Interviewer: The target is a type II toxin-antitoxin system RelE/ParE family toxin from an Ignavibacteriales bacterium.

Target sequence: MNFIVNFTFDAAADLKEIYKYILFNDSERSADNFVDNLRSKCLELKSYPHRGHVPPELQLLHIQDFLEIHYKTYRIIYRINKKDVLIHCILDGRREMEKLLQERLLG

Starting binder sequence: EESEEERSKREVLELLDLIDNSDDPEEILRAAREYLEEMGGSSKAKMILWFAKREVAQRLGKEDVINIDDWDAR

Co-folded model of the target and the binder:
Amino acid sequence: MNFIVNFTFDAAADLKEIYKYILFNDSERSADNFVDNLRSKCLELKSYPHRGHVPPELQLLHIQDFLEIHYKTYRIIYRINKKDVLIHCILDGRREMEKLLQERLLG
Amino acid sequence: EESEEERSKREVLELLDLIDNSDDPEEILRAAREYLEEMGGSSKAKMILWFAKREVAQRLGKEDVINIDDWDAR
Repeated sequence: MNFIVNFTFDAAADLKEIYKYILFNDSERSADNFVDNLRSKCLELKSYPHRGHVPPELQLLHIQDFLEIHYKTYRIIYRINKKDVLIHCILDGRREMEKLLQERLLG
Repeated sequence: EESEEERSKREVLELLDLIDNSDDPEEILRAAREYLEEMGGSSKAKMILWFAKREVAQRLGKEDVINIDDWDAR
């Protein structure tokens, strides 16, 4: 069973900003490799949408609607509705996450 | 003198800046599509077109998500 994987506009913007950051601070090859591998990680959700886990910051708030997978230090936060996977944000896990997750996911 | 690698990086950064800042959605899509054609449909160029499509969709007020499979579209 294949799920449809979509990005919110905000999640796509997150990815663009990460790409620009790596491109500016490292190299085109590093930025390209990062994005290729991140895309591959997200594509796994087509077949294994439930492989993620509830972010600990949200579990503490008894919010279990979101799952996360990781690529390097980045957290890819998504939710599942029927056959749809919706990626809500891609965040650097080295940042303080509780306030950021509440702002990005709970509004 | 700027190496080929430095030129490529500069061109990508300029294209991304155009996507962020241009007031003309048609310019955004045209620039991204021209880059894709120039780069022979490379994975990077497909991703940049994907970013351009998102930017244009947002400006036109379309309440939509963008599909990961559109990343492979030309």

Designer: All structures and binding effects discussed here come from computational prediction, not laboratory measurement.

Interviewer: The first trial changes the binder's aspartate 20 to leucine. Is it predicted to bind less well than the starting design, our initial template?

Designer: Yes, much weaker binding is predicted. Asp20, on the binder's first helix, forms salt bridges with the target's Lys16 and Lys20, despite the like charge of Glu17 nearby. Leucine makes no steady contact, and the binder's Glu55 also loses its bridge to Lys16. This patch appears to need a negative charge.

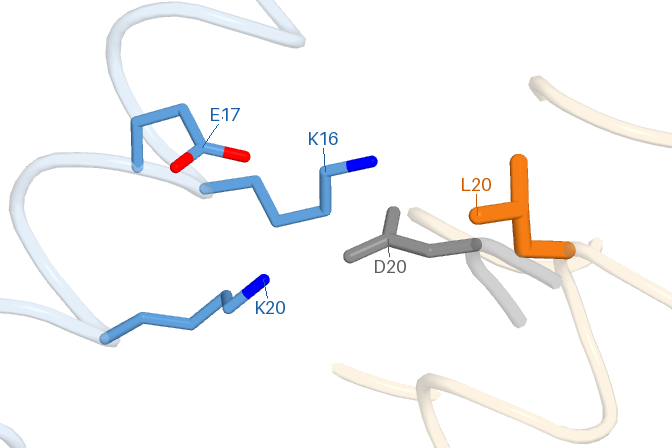
Aspartate 20 to leucine beside the target's Lys16, Glu17 and Lys20, with the old side chain gray, the new one orange and target residues blue. These views use one predicted model apiece and draw its polar contacts as dashes; the text goes by what most predictions agree on, which may be fewer bonds.

Interviewer: How would you characterise the impact of leucine 16 to serine on the bound state?

Designer: It is strongly destabilised in the model. Leu16, a turn earlier on that helix, rests against the target's Tyr19 and Lys20. Serine only grazes Lys16 and Lys20, and is probably too small and polar to cover the tyrosine ring.

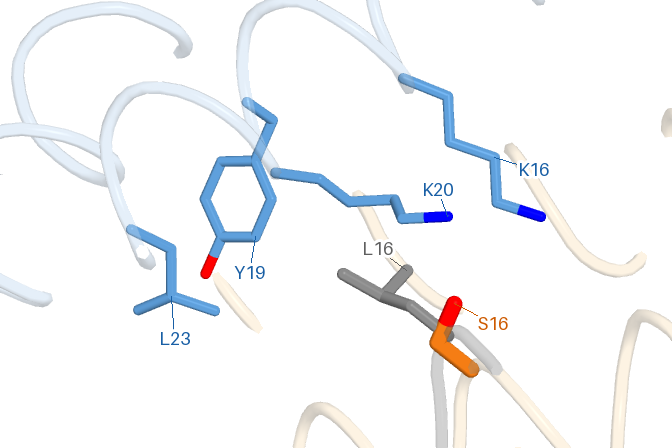
Leucine 16 to serine, with the target's Lys16, Tyr19, Lys20 and Leu23.

Interviewer: What's the verdict on aspartate 72 to glutamate?

Designer: Neutral, with predicted binding about unchanged. Asp72, in the binder's tail, pairs with the target's Arg39. Glutamate keeps that salt bridge and adds some packing against the arginine, so either length of acid seems to serve.

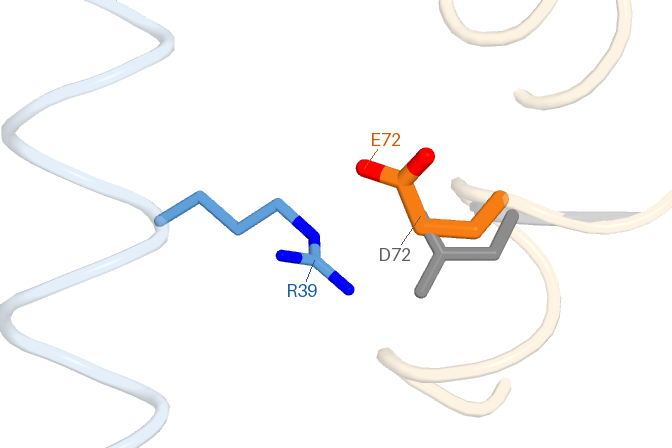
Aspartate 72 to glutamate, with the target's Arg39.

Interviewer: Is lysine 9 to proline expected to strengthen binding?

Designer: No, it is predicted to weaken it. Lys9, in the first helix, hydrogen-bonds to the backbone of the target's Leu23 and Asp26 and lies against Leu23 and Phe24. Proline retains only the Leu23 contact, and the binder's Ser8 loses its hydrogen bond to the target's Glu28. Proline cannot donate hydrogen bonds and may also distort the helix.

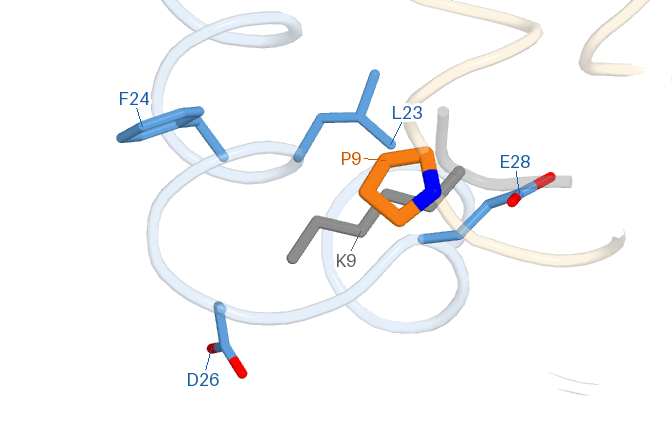
Lysine 9 to proline, with the target's Leu23, Phe24, Asp26 and Glu28.

Interviewer: What is the expected binding outcome of asparagine 67 to tyrosine?

Designer: Binding is predicted to stay about the same. Asn67, on the binder's strand, hydrogen-bonds to the target's Asn6. Tyrosine instead lays its ring against Ile4 and Asn6, apparently an even trade of a polar bond for packing.

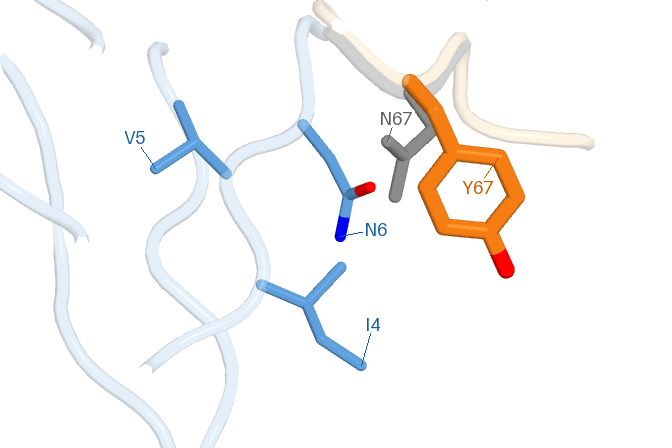
Asparagine 67 to tyrosine, with the target's Ile4, Val5 and Asn6.

Interviewer: Is the valine 65 to histidine variant expected to bind less well than the template?

Designer: No, better binding is predicted, and this variant becomes the template. Val65, on the same strand, touches the target's Asn6, Phe7 and Leu86, whereas histidine touches only Asn6. Elsewhere, the binder's Lys44 gains packing against the target's Glu28. A polar ring may suit the asparagine, but the contacts don't really explain the gain.

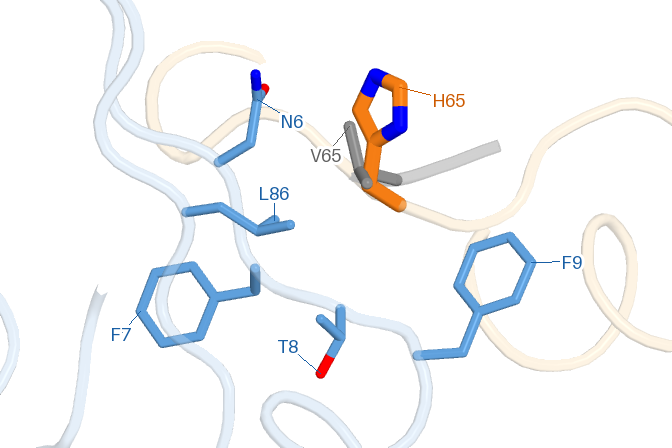
Valine 65 to histidine, with the target's Asn6, Phe7, Thr8, Phe9 and Leu86.

Interviewer: How do arginine 54 to aspartate and glutamate 63 to aspartate together affect the bound state?

Designer: Its predicted stability is essentially unaltered. Arg54, on the third helix, hydrogen-bonds to the backbone of the target's Phe9 and packs against Phe9, Ala12 and Ala13, but sits near the positive Lys16. Aspartate keeps only the Phe9 packing. Loop position 63 skims Phe9 either way, while the binder's Asp64 loses a backbone bond to it. Relief of charge repulsion may offset these losses.

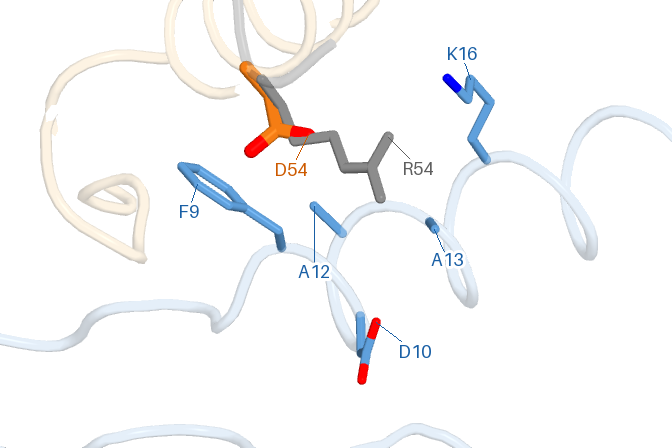
Arginine 54 to aspartate, with the target's Phe9, Asp10, Ala12, Ala13 and Lys16.

Interviewer: What's the verdict on lysine 44 to glutamine with glutamine 58 to lysine?

Designer: Favourable: predicted binding improves, and both mutations join His65 in the template. Lys44, early in the third helix, forms salt bridges with the target's Glu28 and Asp32. Glutamine still packs against both and hydrogen-bonds to Tyr19 and Glu28. Position 58, at the helix's other end, rests on the target's Phe9 before and after. The new hydrogen bonds are a plausible cause, but neither mutation is tested alone.

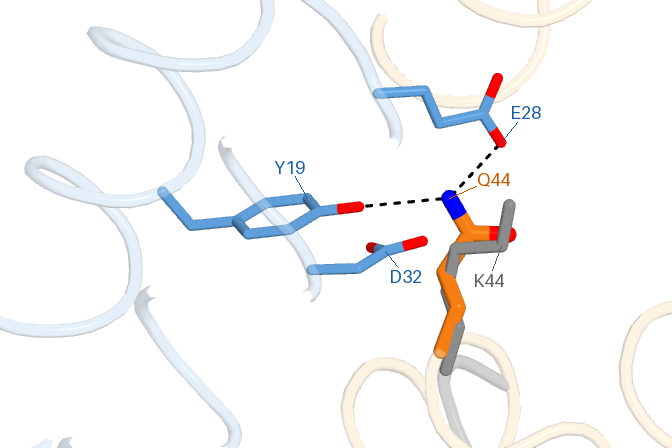
Lysine 44 to glutamine, with the target's Tyr19, Glu28 and Asp32.

Interviewer: Is arginine 54 to alanine, combined with histidine 65 to valine, expected to strengthen binding?

Designer: No, it is predicted to be neutral. Alanine gives up the hydrogen bond and most of the packing at the target's Phe9, while valine recovers its contacts with Phe7 and Leu86. The binder's Glu55 and Asp17 gain salt bridges to the target's Lys16 and Lys20, respectively. Since histidine earlier beat valine in the predictions, the two mutations may be cancelling out.

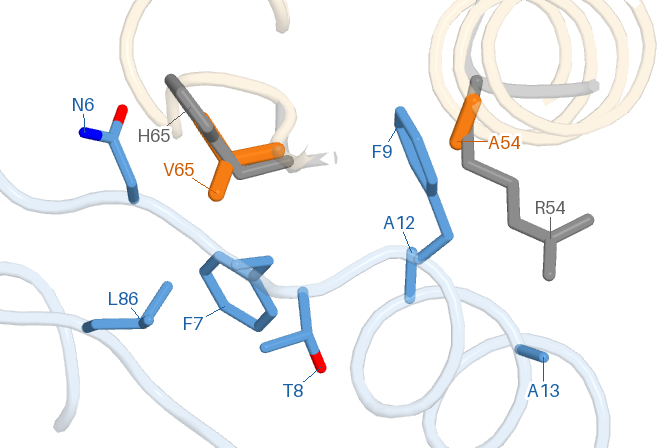
Histidine 65 to valine and arginine 54 to alanine, with the target's Asn6, Phe7, Thr8, Phe9, Ala12, Ala13 and Leu86.

Interviewer: What outcome is expected from valine 56 to alanine plus aspartate 64 to serine?

Designer: Diminished binding is predicted. Position 56, in the third helix, has no steady target contact with either residue. Asp64, in the loop before the strand, brushes the target's Thr8 and Phe9, and with serine a backbone hydrogen bond to Phe9 forms. Elsewhere some packing is gained, but the binder's Ser43 loses its bond to the target's Asp36. These mixed changes don't single out a cause.

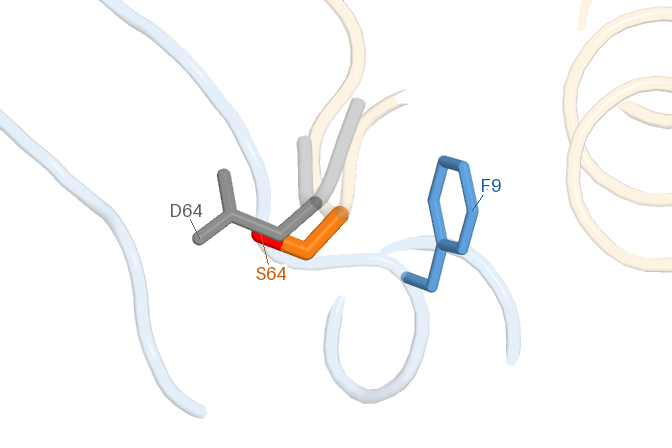
Aspartate 64 to serine, with the target's Phe9.

Interviewer: Is weaker binding expected from lysine 58 to leucine with isoleucine 66 to valine?

Designer: Yes, far weaker binding is predicted. Leucine sits on the target's Phe9 as lysine did. Valine preserves the strand's backbone bond to the target's Phe7 and adds contact with Phe9. The contacts offer no explanation for the drop, and I can't assign it to either mutation.

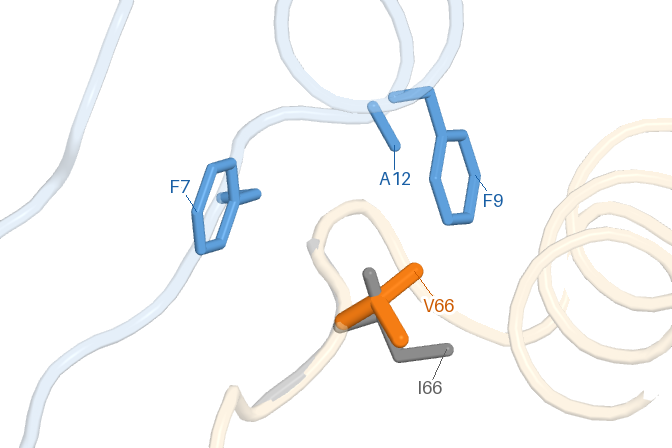
Isoleucine 66 to valine, with the target's Phe7, Phe9 and Ala12.

Interviewer: How would you characterise the impact of serine 8 to arginine?

Designer: The modelled bound state is about as stable as before. Ser8, in the first helix, hydrogen-bonds to the target's Glu28. Arginine replaces that with a salt bridge and packing, but the binder's Gln44 stops packing against the same glutamate. The two may be competing for one partner.

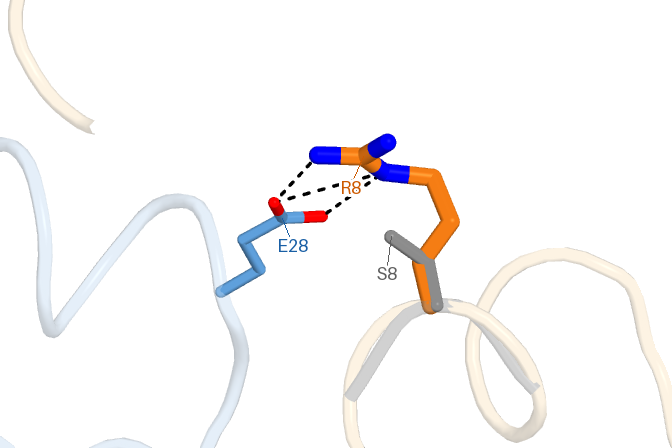
Serine 8 to arginine, with the target's Glu28.

Interviewer: And the verdict on aspartate 20 to glycine with arginine 54 to histidine?

Designer: Unfavourable, with much weaker predicted binding. Glycine loses the salt bridges to the target's Lys16 and Lys20, although the binder's Asp17 picks up Lys20. Histidine keeps the contact with the target's Ala12 but lets go of Phe9. I suspect position 20, given the earlier leucine result and the tolerated replacements of Arg54, but this pair can't establish that.

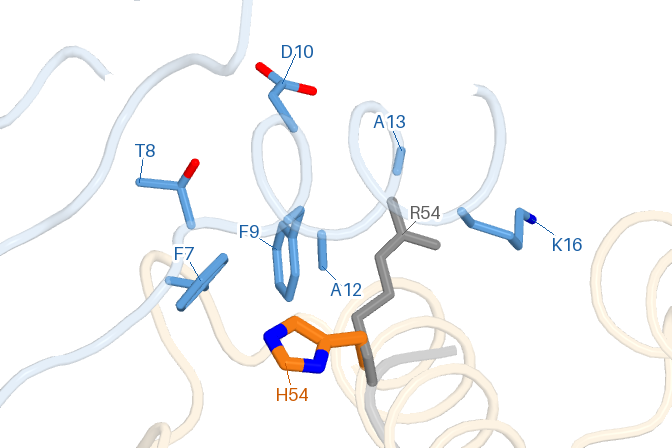
Arginine 54 to histidine, with the target's Phe7, Thr8, Phe9, Asp10, Ala12, Ala13 and Lys16.

Interviewer: Is aspartate 64 to serine on its own expected to strengthen binding?

Designer: No, it is predicted to weaken it. Both residues only skim the target's Thr8 and Phe9, so contacts don't account for the loss. Aspartate may help shape the binder's loop. This mutation could be enough to explain the earlier decline when it was paired with Ala56.

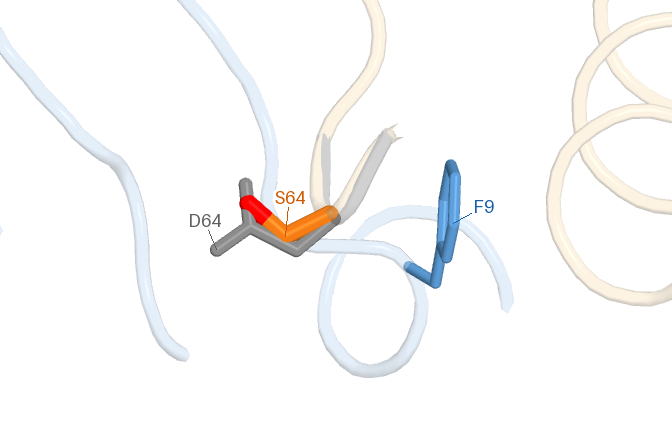
Aspartate 64 to serine, with the target's Phe9.

Interviewer: What is the expected outcome of glutamate 63 to glycine?

Designer: Computed binding is about unchanged. This loop position hardly reaches the target's Phe9 with either residue. Unlike its neighbour at 64, this acid seems dispensable.

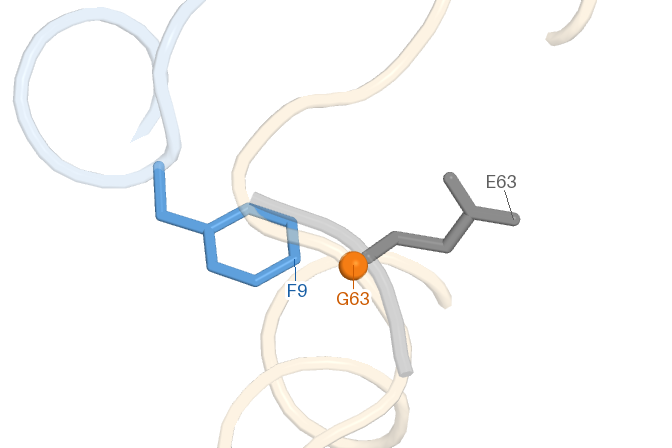
Glutamate 63 to glycine, with the target's Phe9.

Interviewer: Is the leucine 16 to isoleucine variant predicted to bind less well than the template?

Designer: No, comparable binding is expected. Isoleucine maintains the packing against the target's Tyr19 and Lys20 and also reaches Lys16. Set beside the serine result, this suggests that hydrophobic bulk matters here more than exact shape.

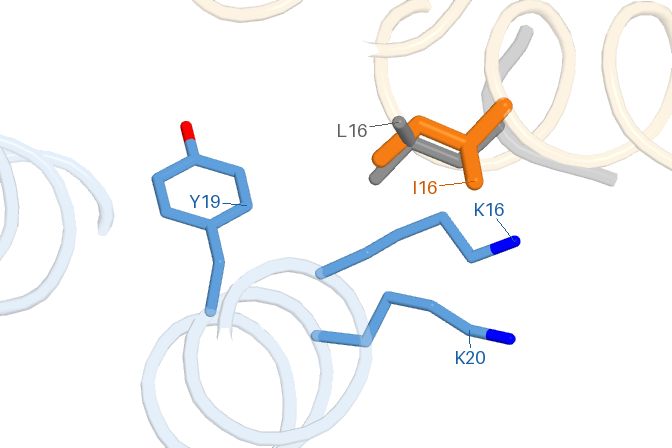
Leucine 16 to isoleucine, with the target's Lys16, Tyr19 and Lys20.

Interviewer: How does aspartate 20 to tyrosine affect the bound state?

Designer: It is predicted to be greatly destabilised. The model cannot place this variant reliably on the target, so I can't describe new contacts. Tyrosine lacks the charge that paired with the target's Lys16 and Lys20, which fits the leucine and glycine results.

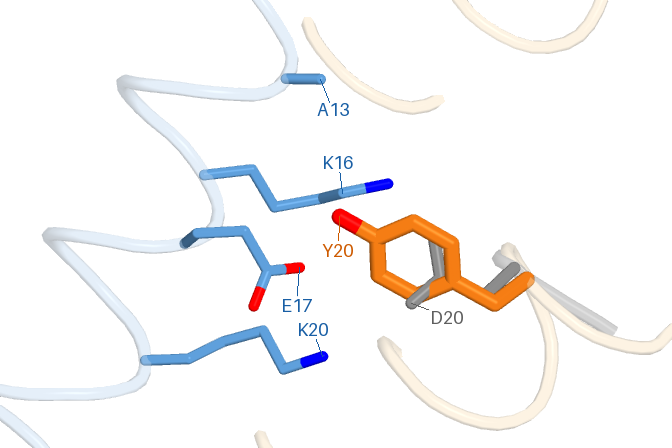
Aspartate 20 to tyrosine, laid onto the template's pose, with the target's Ala13, Lys16, Glu17 and Lys20.

Interviewer: What's the verdict on aspartate 20 to arginine with histidine 65 to leucine?

Designer: Unfavourable: predicted binding is far weaker, and the binder adopts a different pose. Arg20 abandons the lysine pair, instead bonding to the backbone of the target's His62 and forming a salt bridge with the target's Asp65. The binder's Leu65 keeps the contact with the target's Asn6 and adds Leu86. Repulsion between arginine and the lysines is a plausible cause, though the mutations aren't separated.

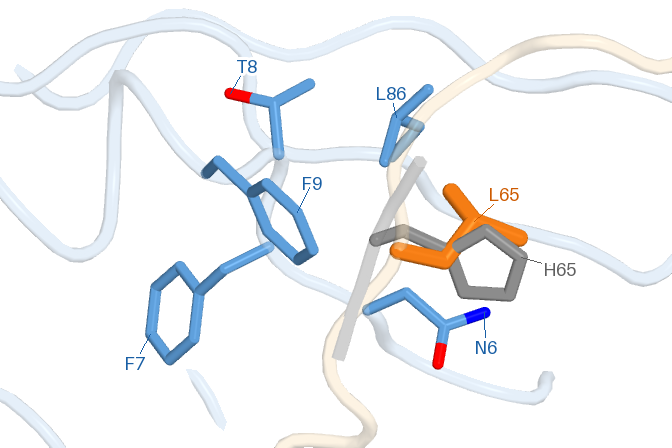
Histidine 65 to leucine, with the target's Asn6, Phe7, Thr8, Phe9 and Leu86.

Interviewer: Which design comes out best overall?

Designer: The template carrying valine 65 to histidine, lysine 44 to glutamine and glutamine 58 to lysine. It is predicted to bind far better than the starting design, with a confidently modelled interface.

Final sequence: EESEEERSKREVLELLDLIDNSDDPEEILRAAREYLEEMGGSSQAKMILWFAKREVAKRLGKEDHINIDDWDAR

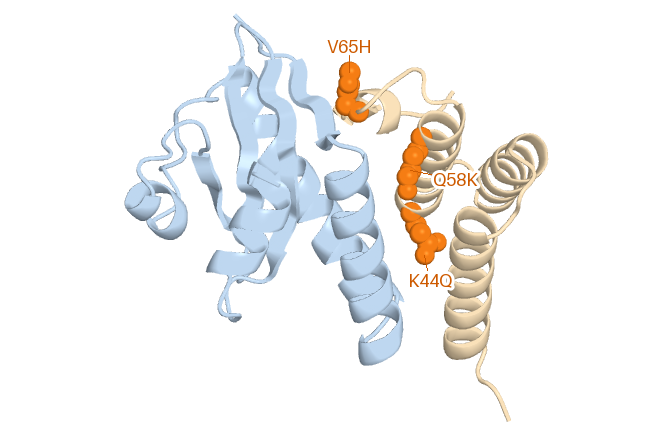
The whole final complex, with the target pale blue, the binder pale orange and the side chains that differ from the start as orange spheres.

Interviewer: So what does this target want from a binder?

Designer: On the binder's first helix, the predictions favour aspartate at 20 facing the target's Lys16 and Lys20, leucine or isoleucine at 16 against Tyr19, and lysine at 9 reaching the backbone of Leu23 and Asp26. Further along, they favour Gln44 together with Lys58, aspartate at 64 and histidine at 65. Either acid serves at 72, opposite the target's Arg39.

The modelled interface also rests on the binder's Met47, Trp50, Phe51, Ile68 and Trp71, which cover largely hydrophobic surface, and on backbone bonds from Ile66 and Ile68 to the target's Phe7 and Val5. Of these binder positions, only 66 is varied, and only in a pair, so their importance is inferred from the structure. Positions 8, 63 and 67, and perhaps 54, leave room for change.

The predictions argue against removing the negative charge at 20, placing serine at 16 or 64, putting proline at 9, or combining Leu58 with Val66. Extra contacts alone are no guarantee of better predicted binding.